# Nanobody design review: a bacterial acylphosphatase-like domain

A leucine lies on a β-strand of this target, just past a loop bearing a glutamate and an aspartate, so greasy and charged side chains sit close together. The target is a bacterial acylphosphatase-like domain-containing protein, and the binder is a nanobody. All structures here are computed models, and every outcome is a prediction drawn from them, not a measurement.

Target sequence: MHKCLIITFSVLSQDDFLRGFIQKNAAKFGLEGTAQFIEDGLVKIHACGAKDEVDNFLDLLHKSAAEKGLEDIEIEPFMKDRDFRGIFRVIGEE

Starting nanobody: QVQLVESGGGLVQAGGSLRLSCAASGSTFRILVMGWYRQAPGKQRELVAAIYLGKRLKYADSVKGRFTLSRDNAKNTVYLQMNSLKPEDTAVYYCNVYSDGRYWGQGTQVTVSS

In silico complex, binder last:
Amino acid sequence: MHKCLIITFSVLSQDDFLRGFIQKNAAKFGLEGTAQFIEDGLVKIHACGAKDEVDNFLDLLHKSAAEKGLEDIEIEPFMKDRDFRGIFRVIGEE
Amino acid sequence: QVQLVESGGGLVQAGGSLRLSCAASGSTFRILVMGWYRQAPGKQRELVAAIYLGKRLKYADSVKGRFTLSRDNAKNTVYLQMNSLKPEDTAVYYCNVYSDGRYWGQGTQVTVSS
Repeated sequence: MHKCLIITFSVLSQDDFLRGFIQKNAAKFGLEGTAQFIEDGLVKIHACGAKDEVDNFLDLLHKSAAEKGLEDIEIEPFMKDRDFRGIFRVIGEE
Repeated sequence: QVQLVESGGGLVQAGGSLRLSCAASGSTFRILVMGWYRQAPGKQRELVAAIYLGKRLKYADSVKGRFTLSRDNAKNTVYLQMNSLKPEDTAVYYCNVYSDGRYWGQGTQVTVSS
């Protein structure tokens, strides 16, 4: 089963470790999509993959929330309308 | 598409208080960030305070403990309560909103005299 989620959360500050954490684990779970870092305070992730792996990634974010300073994690399903080409990328606001 | 209406600026003595208000209208997208930036003459625009996802607050170090940002979600309005004002707080204050993109108000002048 294939699943696509928009995952949004706030952070106190963004750094290379947070960016690396997201990219490494999304790739480890075989996800494709993007993580957008908006200012120093907001992250918006489009993640598509196998249902269980998307759910595993979301569970990891929740479990890591206190340590990584993630707050207000929200999810929304979306219809995949573009080809991520099997790649998960970290990008800026645009 | 998003319209921002700022109010509450003006002239105030050092140690005084002002409350800025910014109402957002016309957005069909969820508003993800609302806040205030400021720009003094000859300086770069800097973040003063922002609220993310209607909940997490972030302040510039120079205003912590003196400024309080709050949001009325029903009105899509943010308020900046500025207490213990100093001459160095003198600047044009710009409302800022992020939704489907970034939007700026026209700015409101705050002048703090000695």

Residues are numbered sequentially along each chain, without an antibody numbering scheme. Every replacement is made in the binder and judged against the parent sequence, meaning the best design so far.

Design 1. Y98→L, in CDR3, makes the nanobody less likely to bind, by the model. An aromatic ring gives way to a smaller, branched side chain. Neither this design nor the starting sequence has a reliable placement on the target, so contacts cannot explain the result.

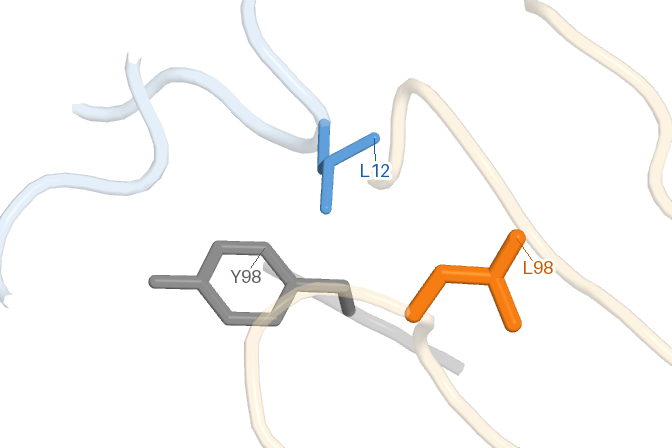
Y98→L near target L12, with the old binder laid onto the new pose; in close-ups the old side chain is gray, the new one orange and the target's residues blue. In every panel, a dashed line is a polar contact in that particular model; some don't hold up in repeat predictions, and the text doesn't count them.

Design 2. With R56→K and K58→N in CDR2, the modelled interaction gets weaker. Position 56 stays positive but loses its guanidinium group, while position 58 becomes shorter and neutral. The placement remains uncertain, and the two effects cannot be separated.

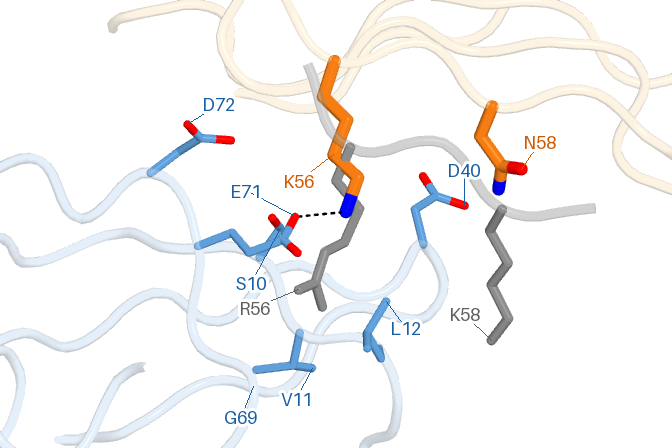
R56→K and K58→N, with target S10, V11, L12, D40, G69, E71 and D72.

Design 3. Y52→N in CDR2 and R102→P in CDR3 together lower the predicted likelihood of binding. One exchanges a ring for a small amide, and the other removes a charge and constrains the backbone. There are no dependable contacts to show which matters.

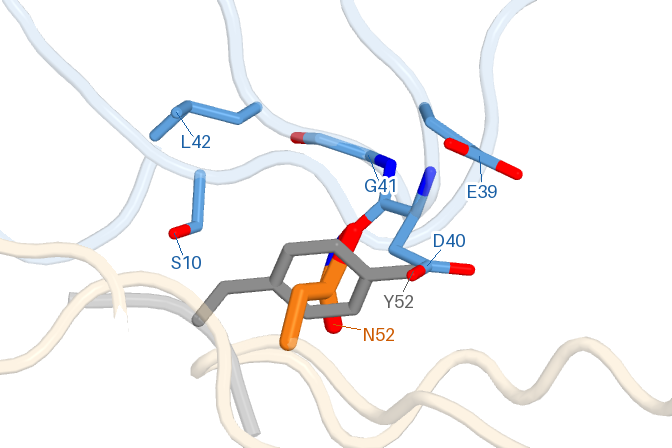
Y52→N, with target S10, E39, D40, G41 and L42.

Design 4. R102→D weakens the modelled interaction. This reverses a charge in CDR3, which could be unfavorable near acidic target loops, but without a settled binding position that is only a guess.

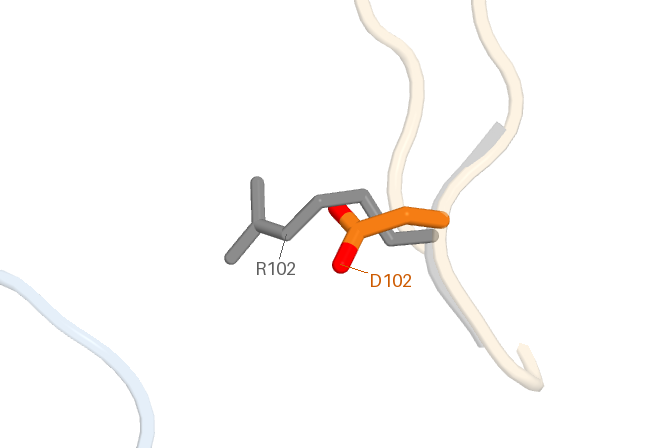
R102→D, with the old binder laid onto the new pose and no target residue close enough to draw.

Design 5. Combining R30→H in CDR1 with R56→F in CDR2 leaves the nanobody less likely to bind, by the model. Both arginines become largely uncharged rings, and the model still cannot place the binder with any certainty. The starting sequence remains the parent.

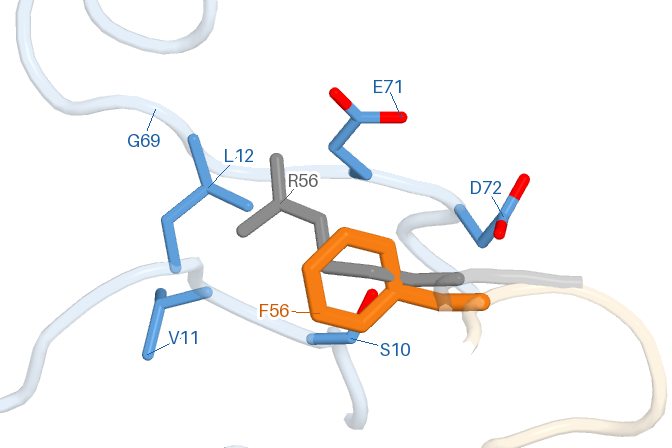
R56→F, with target S10, V11, L12, G69, E71 and D72.

Design 6. With L53→M in CDR2 and Y98→W in CDR3, the modelled interface improves. The nanobody now takes up a defined position: M53 rests against target T8, L42, D72 and E74, and W98 lies on target I38. A flexible methionine can plausibly follow the surface across neighboring strands, while tryptophan offers a broad face to the isoleucine. Neither can be credited alone, and both enter the parent sequence.

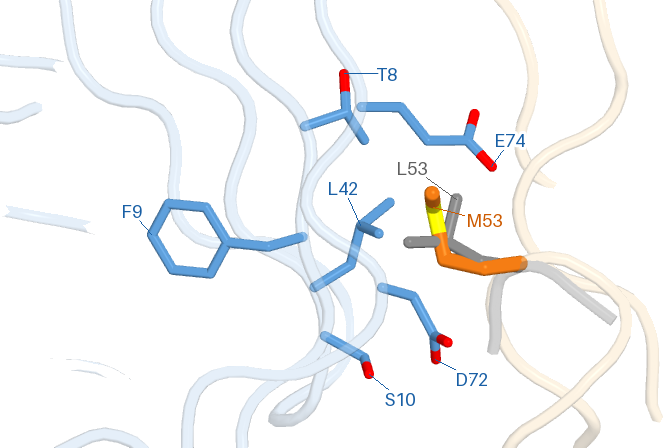
L53→M, with target T8, F9, S10, L42, D72 and E74.

Design 7. R30→L, in CDR1, makes the modelled interaction weaker. In the parent, R30 forms a salt bridge with target E74. Leucine cannot pair with a carboxylate, and the binder's placement becomes uncertain again, suggesting that this charge pair helps hold it in position.

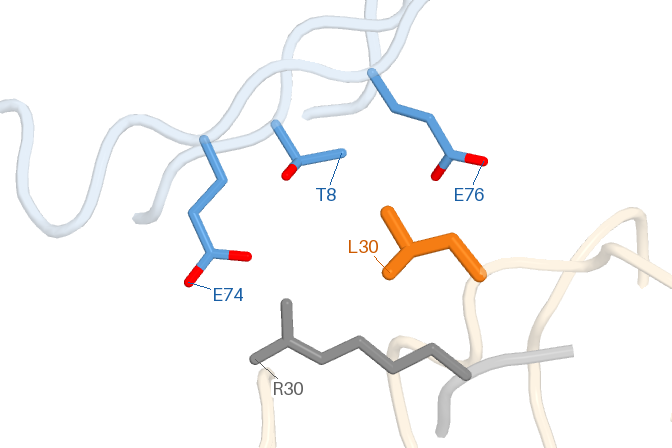
R30→L, with target T8, E74 and E76.

Design 8. Under L32→Y and V33→P, both in CDR1, the modelled interface deteriorates sharply. The parent's L32 and V33 both lean on target L42, whereas the variant has no trustworthy placement. The larger ring may fit poorly here, or proline may distort the backbone; the pair does not reveal which.

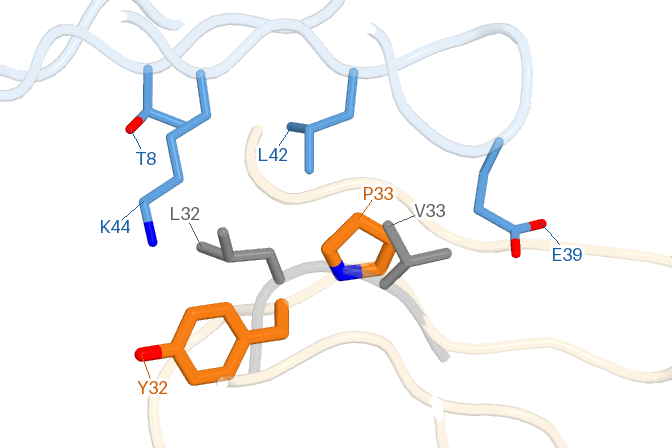
V33→P and L32→Y laid onto the earlier design's pose, with target T8, E39, L42 and K44.

Design 9. L32→W makes the nanobody far less likely to bind, by the model. The leucine's contact with target L42 gives way to a complex that the model cannot resolve reliably. The bulky indole appears hard to accommodate among this parent's other side chains.

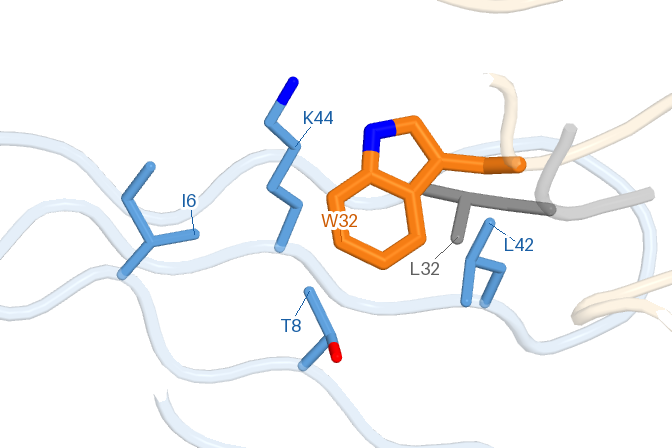
L32→W, with target I6, T8, L42 and K44.

Design 10. Pairing L32→W with Y52→I in CDR2 makes the modelled interaction much stronger. W32 covers target T8 and K44 as well as L42. Where Y52 touched only target G41, I52 fits against S10, D40, G41 and L42. Binder V33 and A50 now meet target D40, and framework Y37 hydrogen-bonds to it, although binder R102 loses its salt bridge with target E39.

Only I52 separates this from design 9, so the value of W32 depends on position 52. The compact isoleucine probably lets the binder settle against the target's D40 loop in a way that accommodates the indole. Y52→I is not tested alone, and both replacements are carried forward.

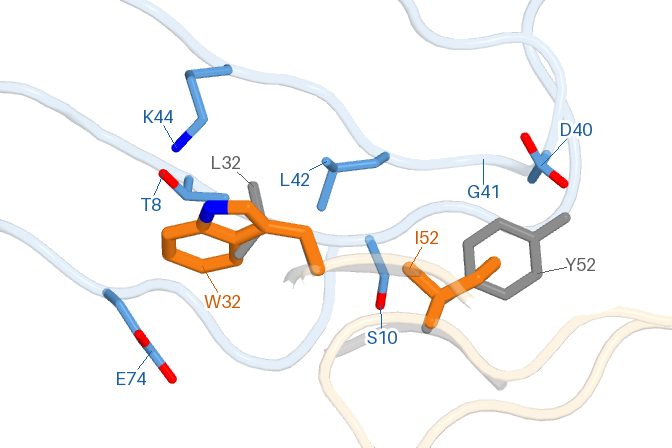
Y52→I and L32→W, with target T8, S10, D40, G41, L42, K44 and E74.

Design 11. After W32→A, predicted binding becomes far less likely. A methyl group cannot span target T8, L42 and K44 as the indole does, and the binder loses its defined position. With I52 present, a broad side chain at position 32 seems to be an important support.

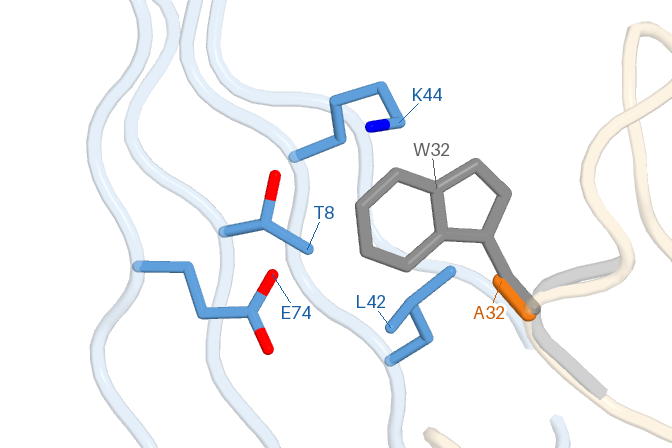
W32→A laid onto the earlier design's pose, with target T8, L42, K44 and E74.

Design 12. With W32→T and the CDR2 replacement K58→R, the modelled interface deteriorates. T32 only grazes target L42. K58 had hydrogen-bonded to the backbone of target D40, while R58 turns to the V11 backbone and a salt bridge with E71. The salt bridge to target D72 passes from binder K55 to R56, which loses its hydrogen bonds to target S10. These rearranged polar contacts apparently do not make up for the lost packing, and neither replacement is kept.

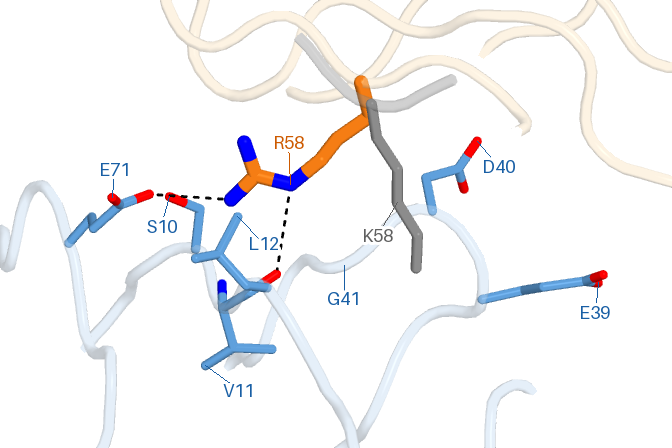
K58→R, with target S10, V11, L12, E39, D40, G41 and E71.

Design 13. R102→V weakens the modelled interaction greatly. The parent's R102 forms salt bridges with target D40 and E93 and also lies against E93. Valine has neither the reach nor the charge for this, which probably explains why the binder can no longer be placed reliably.

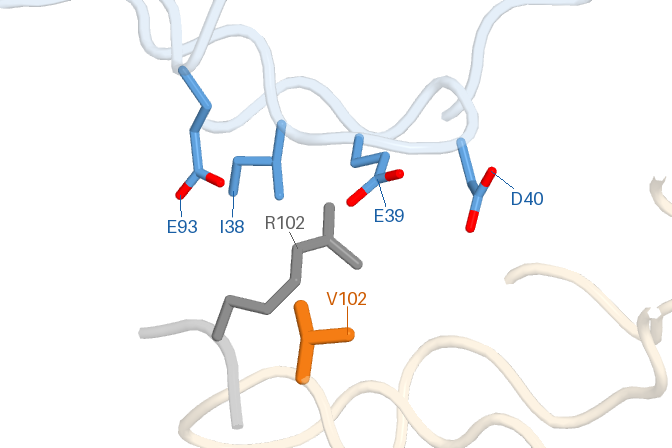
R102→V, with target I38, E39, D40 and E93.

Design 14. K58→R makes the nanobody more likely to bind, by the model. Lysine hydrogen-bonds to the backbone of target D40; arginine keeps that bond, adds the E39 backbone and rests against D40. Its broad guanidinium seems well suited to neighboring backbone carbonyls, enough to outweigh the loss of binder K55's salt bridge with target D72. R58 joins the parent sequence. This result also points to W32→T as the liability in design 12, where R58 found different partners.

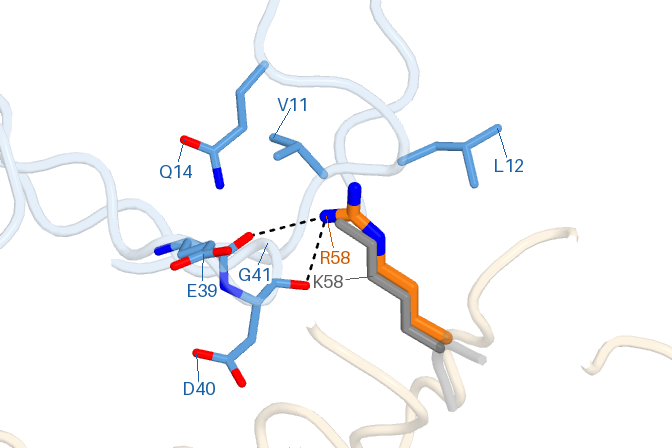
K58→R, with target V11, L12, Q14, E39, D40 and G41.

Design 15. R30→H together with R56→I causes a large deterioration in the modelled interface. In the parent, R30 pairs with target E74. R56 runs along target S10, V11, L12 and E71, hydrogen-bonds to the G69 backbone and forms a salt bridge with E71. The variant has no dependable placement. Losing both long, positive side chains is a likely cause, though their shares are unknown.

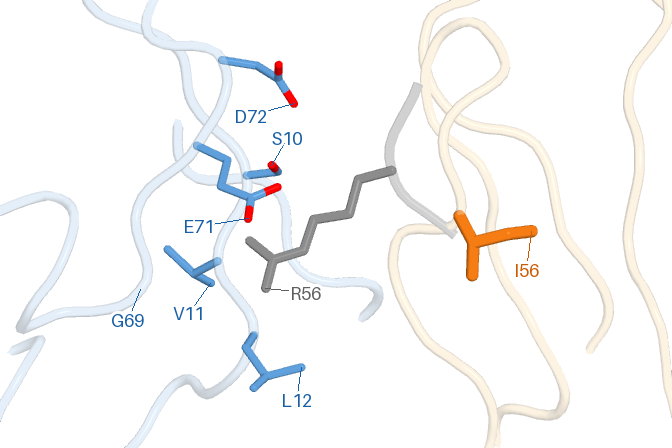
R56→I laid onto the earlier design's pose, with target S10, V11, L12, G69, E71 and D72.

Design 16. The modelled interaction gets weaker with F29→S in CDR1 and M53→L. Position 29 has no persistent target contact in either form. M53 reaches target T8, F9, L42, D72 and E74, but the branched L53 keeps only F9 and L42. Binder K55 and R56 gain salt bridges with target E74 and D72, respectively, while R56 leaves target L12 and R58 loses part of its hold on the E39–D40 loop. Reduced reach at position 53 is a plausible explanation, although F29 could matter indirectly by shaping CDR1.

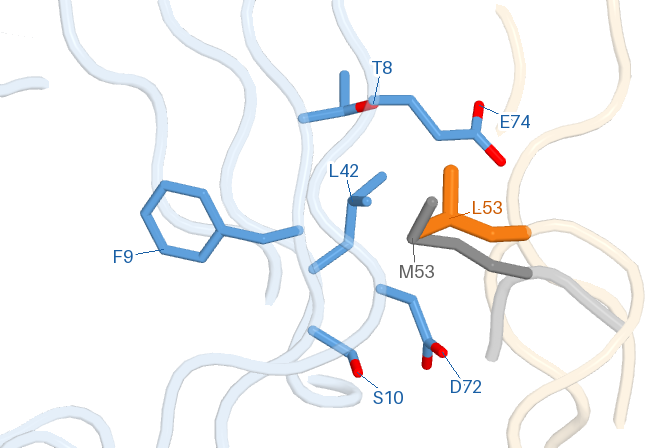
M53→L, with target T8, F9, S10, L42, D72 and E74.

Design 17. W32→L and W98→Y restore two starting residues, and binding becomes less likely in the model. L32 retains target L42 but gives up T8. Y98 still meets target I38, L42 and E93, but lacks W98's contact with K44. Elsewhere, binder K55 gains contact with target D72, and R56 slips off target L12. The smaller side chains appear to cover the strands less fully, though the cost cannot be assigned to either one.

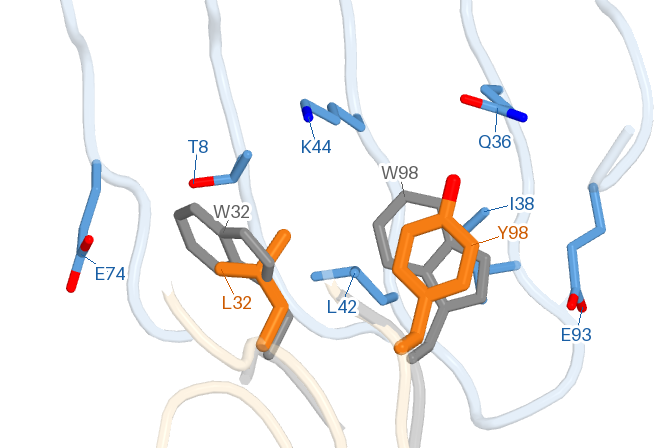
W98→Y and W32→L, with target T8, Q36, I38, L42, K44, E74 and E93.

Design 18. V33→N, in CDR1, makes the modelled interaction much weaker. Like valine, N33 touches target D40 and L42, and it even adds a hydrogen bond to D40. Binder M53 gains contact with target S10 and K55 pairs with target D72, while binder Y37 stops resting against target D40. The contacts alone do not explain so large a drop. Burying a polar amide beside the leucine may cost more than the new hydrogen bond returns.

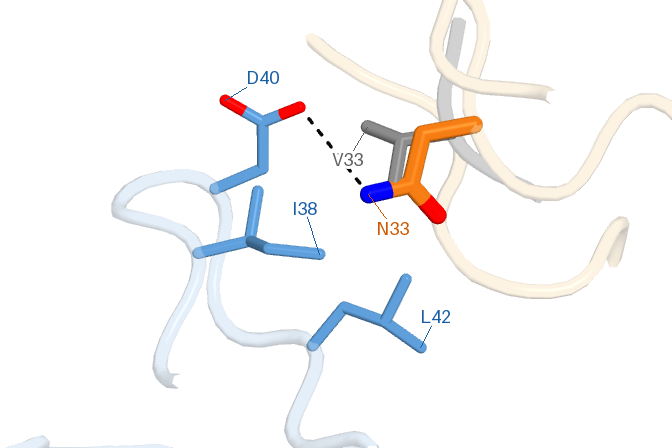
V33→N, with target I38, D40 and L42.

The best sequence overall is design 14, which carries L32→W, Y52→I, L53→M, K58→R and Y98→W. By the model it is far more likely to bind than the starting nanobody, and its interface is predicted with confidence.

Best sequence: QVQLVESGGGLVQAGGSLRLSCAASGSTFRIWVMGWYRQAPGKQRELVAAIIMGKRLRYADSVKGRFTLSRDNAKNTVYLQMNSLKPEDTAVYYCNVWSDGRYWGQGTQVTVSS

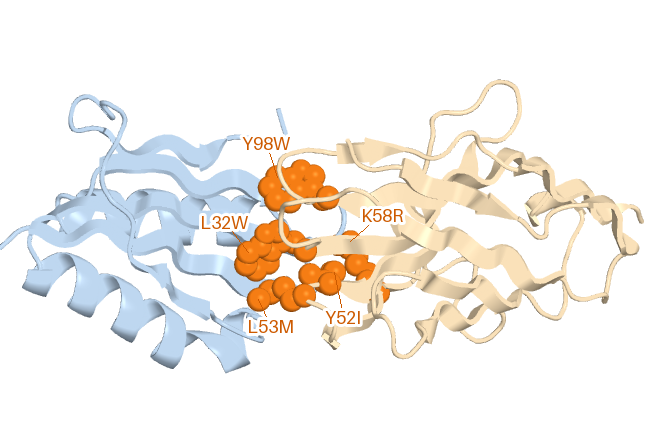
The whole final complex, with the target pale blue, the binder pale orange and side chains that differ from the start as orange spheres.

The predictions favor a hydrophobic cluster around target L42, made of binder W32, V33, I52, M53 and W98. Position 32 does best with a broad aromatic side chain when position 52 is a compact isoleucine, and position 33 favors a small nonpolar one. Flexible M53 extends toward target D72 and E74, and W98 covers target I38, K44 and E93, although these two are only ever changed alongside other replacements.

Around this cluster, the model favors long, positive side chains facing the target's acidic residues: binder R30 for E74, R56 for E71 and the G69 backbone, and R102 for D40 and E93. The evidence for R56 comes only from paired replacements. Binder R58 holds the backbone of target E39 and D40, while framework Y37 hydrogen-bonds to D40.

The predictions argue against shrinking W32 once I52 is present, combining W32 with Y52, putting a polar amide at position 33, or trading the arginines at 30 and 102 for aliphatic residues. An added hydrogen bond or salt bridge does not by itself improve the modelled interface; the favored designs keep close nonpolar packing on target L42 with the surrounding charge pairs in support.